Substitutions in a minibinder against PTS cellobiose transporter subunit IIA

The starting design is a 75-residue minibinder that lays two helices against a helical face of its target, subunit IIA of the PTS cellobiose transporter from Bacillota. All structures and binding outcomes here are computed predictions, not laboratory measurements.

Target sequence: MDGLELACFQLISKAGAAKSLCFESLKYANEKQFTVAREKISEAKEIFIEAHTVHSQLITKEAQGDSTTVTLLLLHAEDQLMSAETTRDLIVQMITMYEKIYELEH

Starting design: SSLPVAKARGLVDSLEDLVELGIGQGPEIAAAIQILLDMAEEQLKKWKAEVDDPADKKVIEDLEEQIEDLREALQ

The two are predicted to dock like this:
């Protein structure tokens, strides 16, 4: 597996894992377990940091004049990372809303 | 307007922003936001019962209608 293919698979894998943790977080928030929910978000954020490290290496390589061939795999990897980041941001806002409404009940 | 009315406006405003961001984000996100809308609707019913002023009741009723519009926007 060449370096570009490896980077794309790492981005896809990390984006998927982080997104899964975000949905797991939402499940715990729905069950009123807000501390566990926020721990899951923190785990997801650590994986996003790892994904951005991989992504930054691709950007640095292109800036140094090493052209990256655009492939369907690369486009998919970029799409998956963006999708996971959007999901994270929405879920964090939803957890905040769940907690606020829960406090109104109690 | 009363304190329950101010709280109801703030809650629905926050949900409007969330719905706008959530449109087109897939069925799992839409389902989670629908749960929030259900919770908010129940809270609005409680606040409506706490106010006596017919004008305040009318404001809360308008907000309940806005929640229904938000449900439709997610579908």

On the binder's first helix, Leu11 rests on target Ile101, Ser14 and Leu15 on Met97, and Leu18 on Met94. Binder Leu21 and the loop residue Gln25 meet target Leu90. The second helix runs from target Phe23, touched by binder Glu28 and Ile29, past Met94 and Tyr98 to Leu104, touched by binder Gln43 and Trp47.

Round 1. How do Leu18Ile, Leu21Ile, Ile33Glu and Leu36Phe together change predicted binding? Result: They erode it. Binder Leu18, Ile33 and Leu36 all lie against target Met94, and Leu21 against target Leu90, but the variant has no reliable placement. A charge beside methionine or a bulkier ring could be responsible, though the substitutions cannot be judged separately.

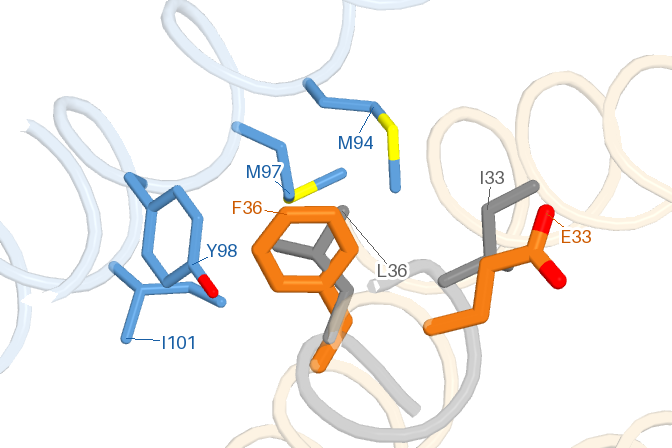
Leu36Phe and Ile33Glu near target Met94, Met97, Tyr98 and Ile101, with old side chains gray, new ones orange and target residues blue. Only one of the repeated predictions is pictured each time, with dashes for its possible hydrogen bonds; a bond that most other predictions lack is treated as absent in the text.

Round 2. Does predicted binding rise after Leu18Ala? Result: No, it falls. Leucine reaches from the binder's first helix to target Met94, and with alanine the complex becomes uncertain. The lone methyl group probably leaves too much of that nonpolar surface uncovered.

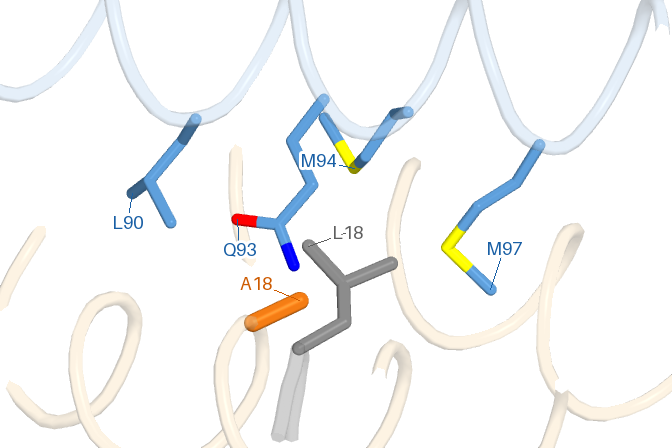
Leu18Ala beside target Leu90, Gln93, Met94 and Met97.

Round 3. How would binding shift if the binder took on Leu36Ile? Result: It would probably stay about the same. Like leucine, isoleucine at this second-helix position touches target Met94, Met97 and Tyr98. The site seems to accept different branching at the same size, but with no gain, Leu36 stays.

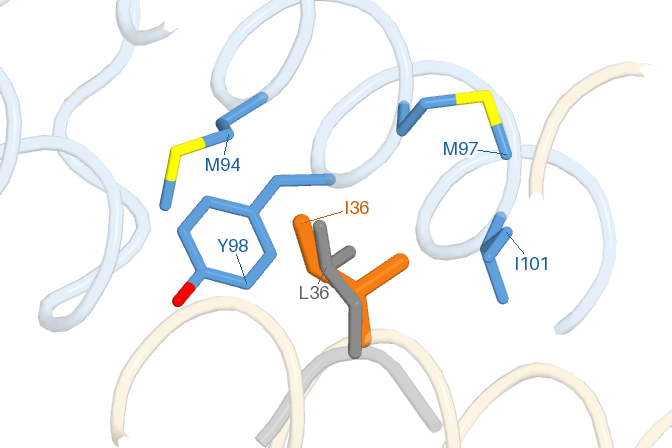
Leu36Ile among target Met94, Met97, Tyr98 and Ile101.

Round 4. If only variants with better predicted binding are kept, does Leu36Trp qualify? Result: It does not; expected binding drops sharply. The leucine fits among target Met94, Met97 and Tyr98, whereas the tryptophan variant finds no dependable position. Since isoleucine is tolerated, the likely problem is an indole ring too large for the space.

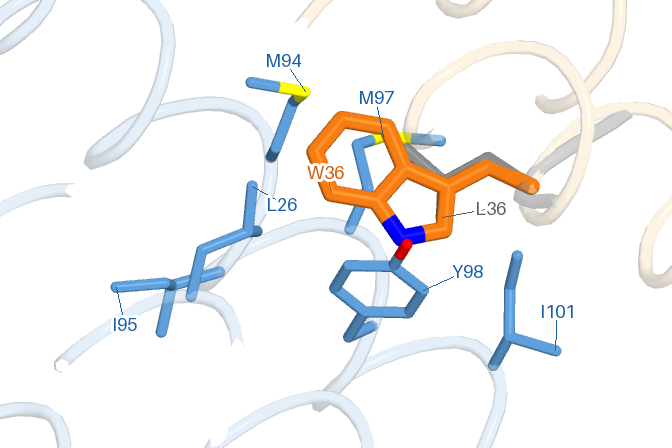
Leu36Trp laid onto the earlier design's pose, with target Leu26, Met94, Ile95, Met97, Tyr98 and Ile101.

Round 5. Where does Gly22Leu land in predicted binding relative to the best design so far? Result: Far below it. Binder Gly22, late in the first helix, only grazes target Leu90, and the leucine variant cannot be placed with confidence. A side chain here may crowd the target or disturb the nearby turn, where glycine's flexibility could matter.

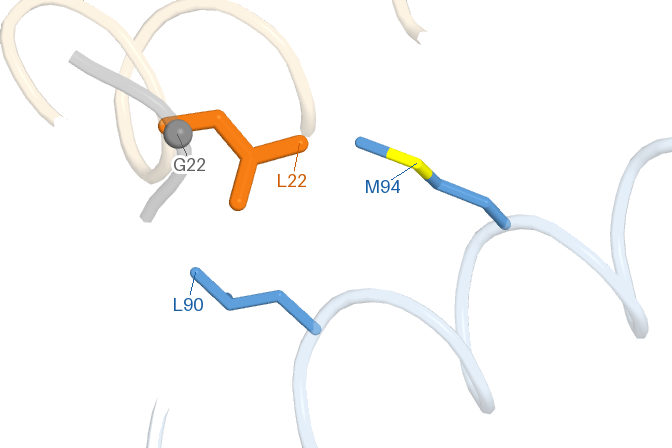
Gly22Leu near target Leu90 and Met94.

Round 6. Do Lys7Glu, Arg9Lys, Ile29Pro and Met39Phe together weaken predicted binding? Result: Yes, severely. Binder Lys7 and Arg9 have no lasting contact with the target, while Ile29 touches target Phe23, Ile91 and Met94, and Met39 touches Tyr98 and Ile101. No trustworthy complex emerges afterward. Proline is a plausible culprit, since it shortens a contacting side chain and can distort a helix, but it is not tested alone.

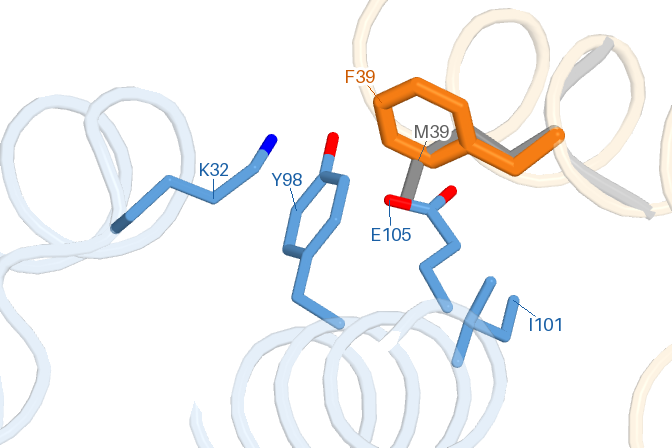
Met39Phe laid onto the earlier design's pose, with target Lys32, Tyr98, Ile101 and Glu105.

Round 7. What does Ala32Met do to predicted binding? Result: It boosts it. On the binder's second helix, Ala32 touches target Leu26 and makes a backbone hydrogen bond to Tyr98. Methionine keeps both and also lies against target Asn30 and Tyr98, while binder Leu18 gains contact with target Gln93 and Met97. The long, flexible side chain appears to fill available space. This variant becomes the best design so far.

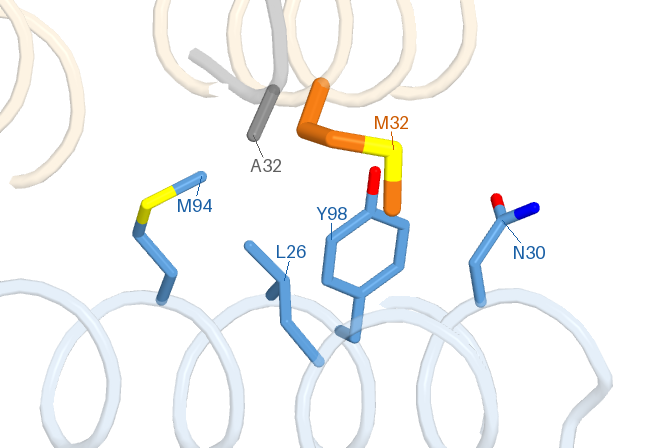
Ala32Met with target Leu26, Asn30, Met94 and Tyr98.

Round 8. Is binding expected to rise after Ser14Phe, Leu18Phe, Glu28Ile and Trp47Phe? Result: No, it falls steeply. Beforehand, binder Ser14 meets target Met97, Leu18 meets Gln93, Met94 and Met97, Glu28 meets Phe23, and Trp47 meets Leu104. Afterward the binder's position is unresolved. New rings on neighboring turns of the first helix may overfill the interface, although any of the substitutions could contribute.

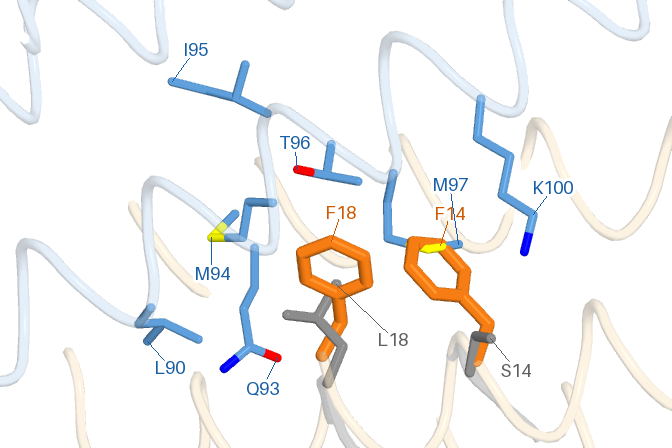
Leu18Phe and Ser14Phe laid onto the earlier design's pose, with target Leu90, Gln93, Met94, Met97 and Lys100.

Round 9. How would binding respond to Lys7Arg, Ser14Glu, Glu28Arg and Met32Ala together? Result: It is predicted to strengthen. Binder Glu14 keeps serine's contact with target Met97 and adds a salt bridge to Lys100. Binder Arg7 brushes target Leu104, and Arg28 lies on Phe23 as the glutamate did. Back as alanine, binder residue 32 gives up its packing against target Asn30 and Tyr98, touches Leu26 and Met94, and retains the backbone hydrogen bond. The salt bridge is an attractive explanation, but no variant isolates it. The whole set is carried forward, so Met32 is gone.

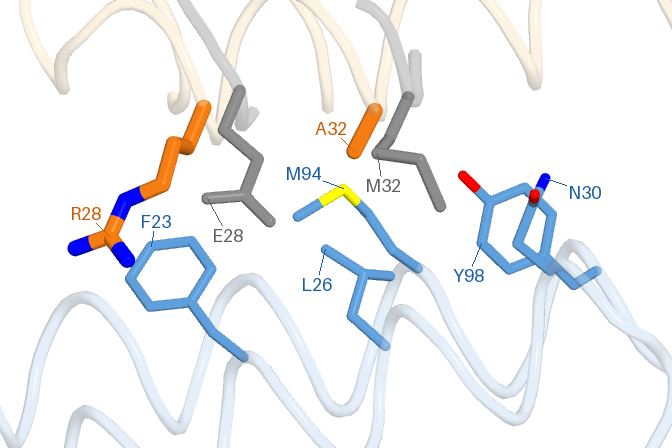
Met32Ala and Glu28Arg with target Phe23, Leu26, Asn30, Met94 and Tyr98.

Round 10. Does Ala40Ser earn a place by improving predicted binding? Result: It does not; the prediction is much weaker. Binder Ala40, on the second helix, makes only glancing contact with target Ile101, and the serine variant has no convincing placement. Serine is more polar and less helix-friendly, but so marginal a contact does not explain so large a loss.

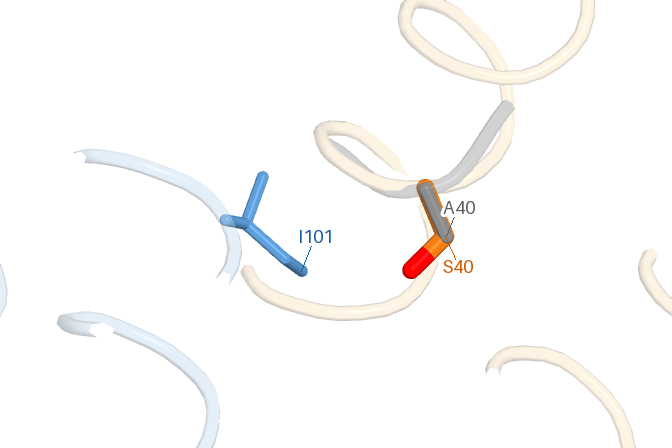
Ala40Ser laid onto the earlier design's pose, beside target Ile101.

Round 11. How does a variant with Leu11Asn, Gln25Asn, Arg28Met and Leu36Val compare in predicted binding with the best design so far? Result: It lands well below. The original binder residues touch, respectively, target Ile101, Leu90, Phe23 and the patch of Met94, Met97 and Tyr98. The variant's pose is too uncertain to read. Making position 11 polar while shortening positions 25 and 36 plausibly thins the nonpolar contact, but the blame cannot be divided.

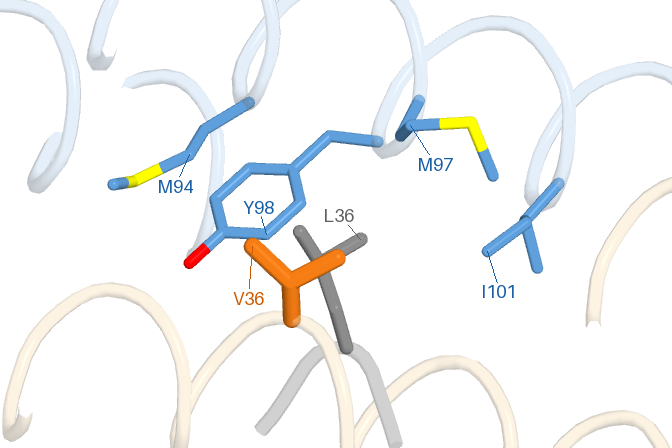
Leu36Val with target Met94, Met97, Tyr98 and Ile101.

Round 12. Does Met39Asp weaken predicted binding? Result: No, it strengthens it. Binder Met39 lies against target Tyr98 and Ile101. Aspartate leaves Ile101 but stays against Tyr98 and hydrogen bonds to both Tyr98 and Asn30, whose hydroxyl and amide suit a carboxylate. Nearby, binder Ala32 loses its backbone bond to target Tyr98 and Ile35 loses contact with that ring, while Ile29 moves from target Met94 to Leu90 and Glu14 settles against Lys100. The new polar pairing seems to outweigh the losses, and Asp39 is kept.

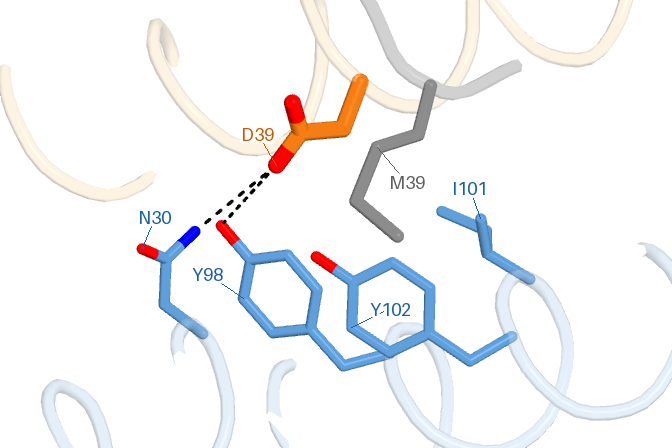
Met39Asp with target Asn30, Tyr98, Ile101 and Tyr102.

Round 13. What effect does Ala32Glu have on predicted binding? Result: It erodes it badly. Binder Ala32 now rests on target Met94, and with glutamate no credible complex forms in the model. Methionine was accepted here in an earlier design, so charge against a nonpolar surface is a likelier cause than length.

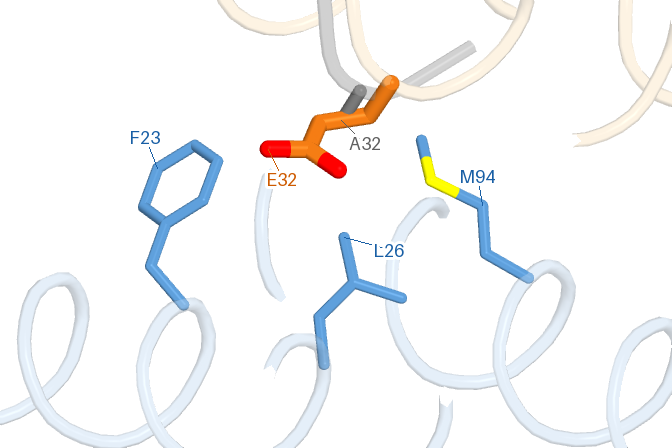
Ala32Glu near target Phe23, Leu26 and Met94.

Round 14. With Asp39 in place, does predicted binding rise after Ala40Ser? Result: No, it stays about flat. Serine skims target Ile101 just as alanine does, and binder Glu14 loses its packing against target Lys100. The contrast with round 10 suggests that the effect depends on the surrounding design, perhaps because Asp39 steadies the pose. Ala40 is retained.

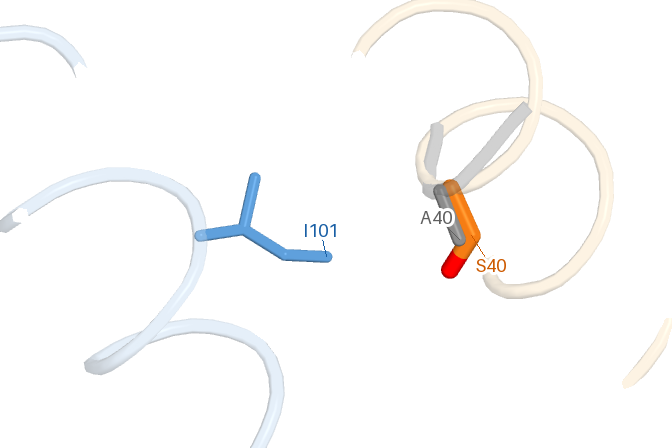
Ala40Ser next to target Ile101.

Round 15. How would binding shift with Leu18Arg? Result: It would likely weaken greatly. Binder Leu18 touches target Gln93 and Met94. Arginine stays against Gln93, hydrogen bonds to its backbone and reaches Met97, but leaves Met94. Binder Ala32 also leaves Met94 and, along with Ile35, regains contact with target Tyr98, while Gln25 and Ile29 lose target Thr86 and Leu90, respectively. As with alanine at position 18, uncovering Met94 appears costly, and the added hydrogen bonds do not compensate.

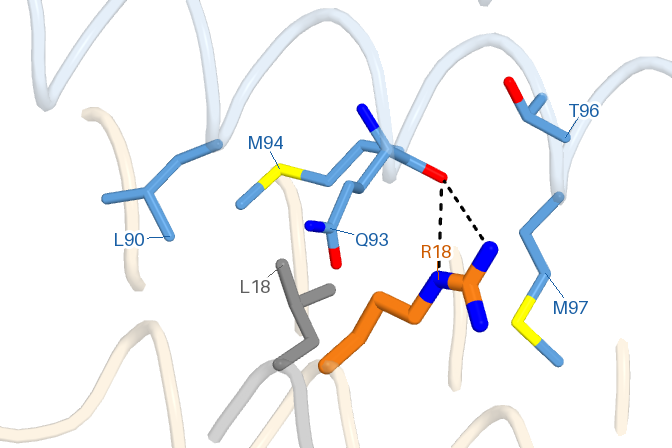
Leu18Arg with target Leu90, Gln93, Met94, Thr96 and Met97.

Round 16. Do Arg7Met, Leu18His, Leu21Ile and Asp39Gln together qualify as a predicted improvement? Result: They do not; expected binding goes far down. Binder Arg7 had met target Leu104, Leu18 had met Gln93 and Met94, and Leu21 had met Leu90, while Asp39 bonded to Asn30 and Tyr98. The variant cannot be positioned reliably. Replacing Leu18 and Asp39 may both hurt, but their shares are unknown.

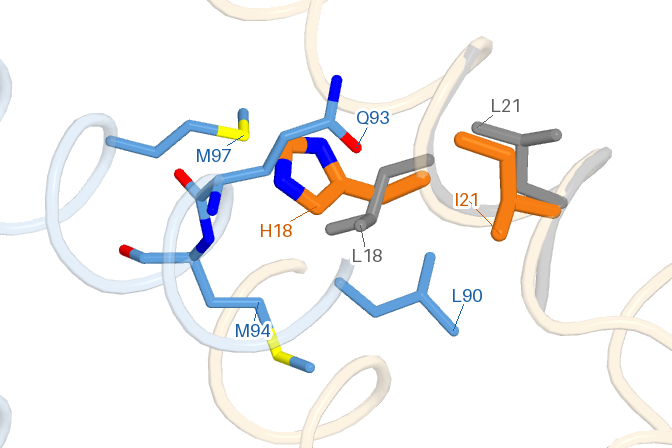
Leu18His and Leu21Ile laid onto the earlier design's pose, with target Leu90, Gln93, Met94 and Met97.

The overall best is the design from round 12, which differs from the start by Lys7Arg, Ser14Glu, Glu28Arg and Met39Asp. It is predicted to bind far better than the starting design, with a confidently modelled interface.

Final design: SSLPVARARGLVDELEDLVELGIGQGPRIAAAIQILLDDAEEQLKKWKAEVDDPADKKVIEDLEEQIEDLREALQ

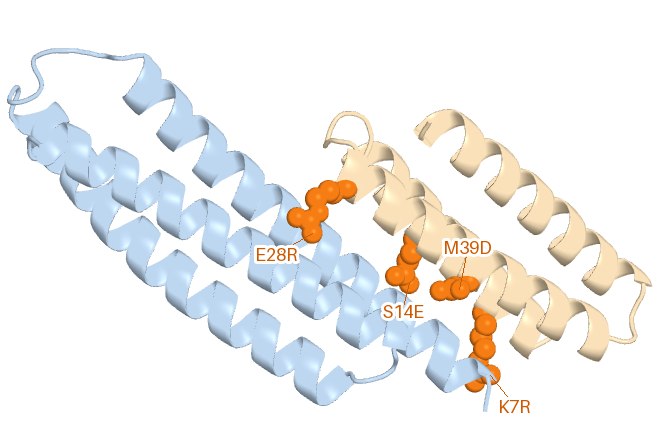
The whole final complex, with the target pale blue, the binder pale orange and side chains that differ from the start as orange spheres.

For this target, the predictions favor a close-fitting aliphatic center over target Leu90, Met94, Met97 and Tyr98. Binder position 18 does best as leucine, and position 36 as leucine or isoleucine. Binder Leu11, Leu15, Leu21, Ile29 and Ile33 complete that surface, though none is tested alone. Position 32 accepts alanine or, in an earlier design, methionine.

Around that center, the predictions favor polar side chains with matching partners. The clearest case is binder Asp39 with target Asn30 and Tyr98. Binder Glu14 pairs with target Lys100, Arg7 lies on Leu104 and Arg28 on Phe23, but these are supported only as a group. The unchanged binder Lys46 also forms a salt bridge with target Glu105 in the final model.

The predictions disfavor shrinking or charging binder position 18, placing tryptophan at 36, putting glutamate at 32 and replacing Gly22 with leucine. Serine at 40 brings no predicted gain and can be costly, depending on the rest of the design.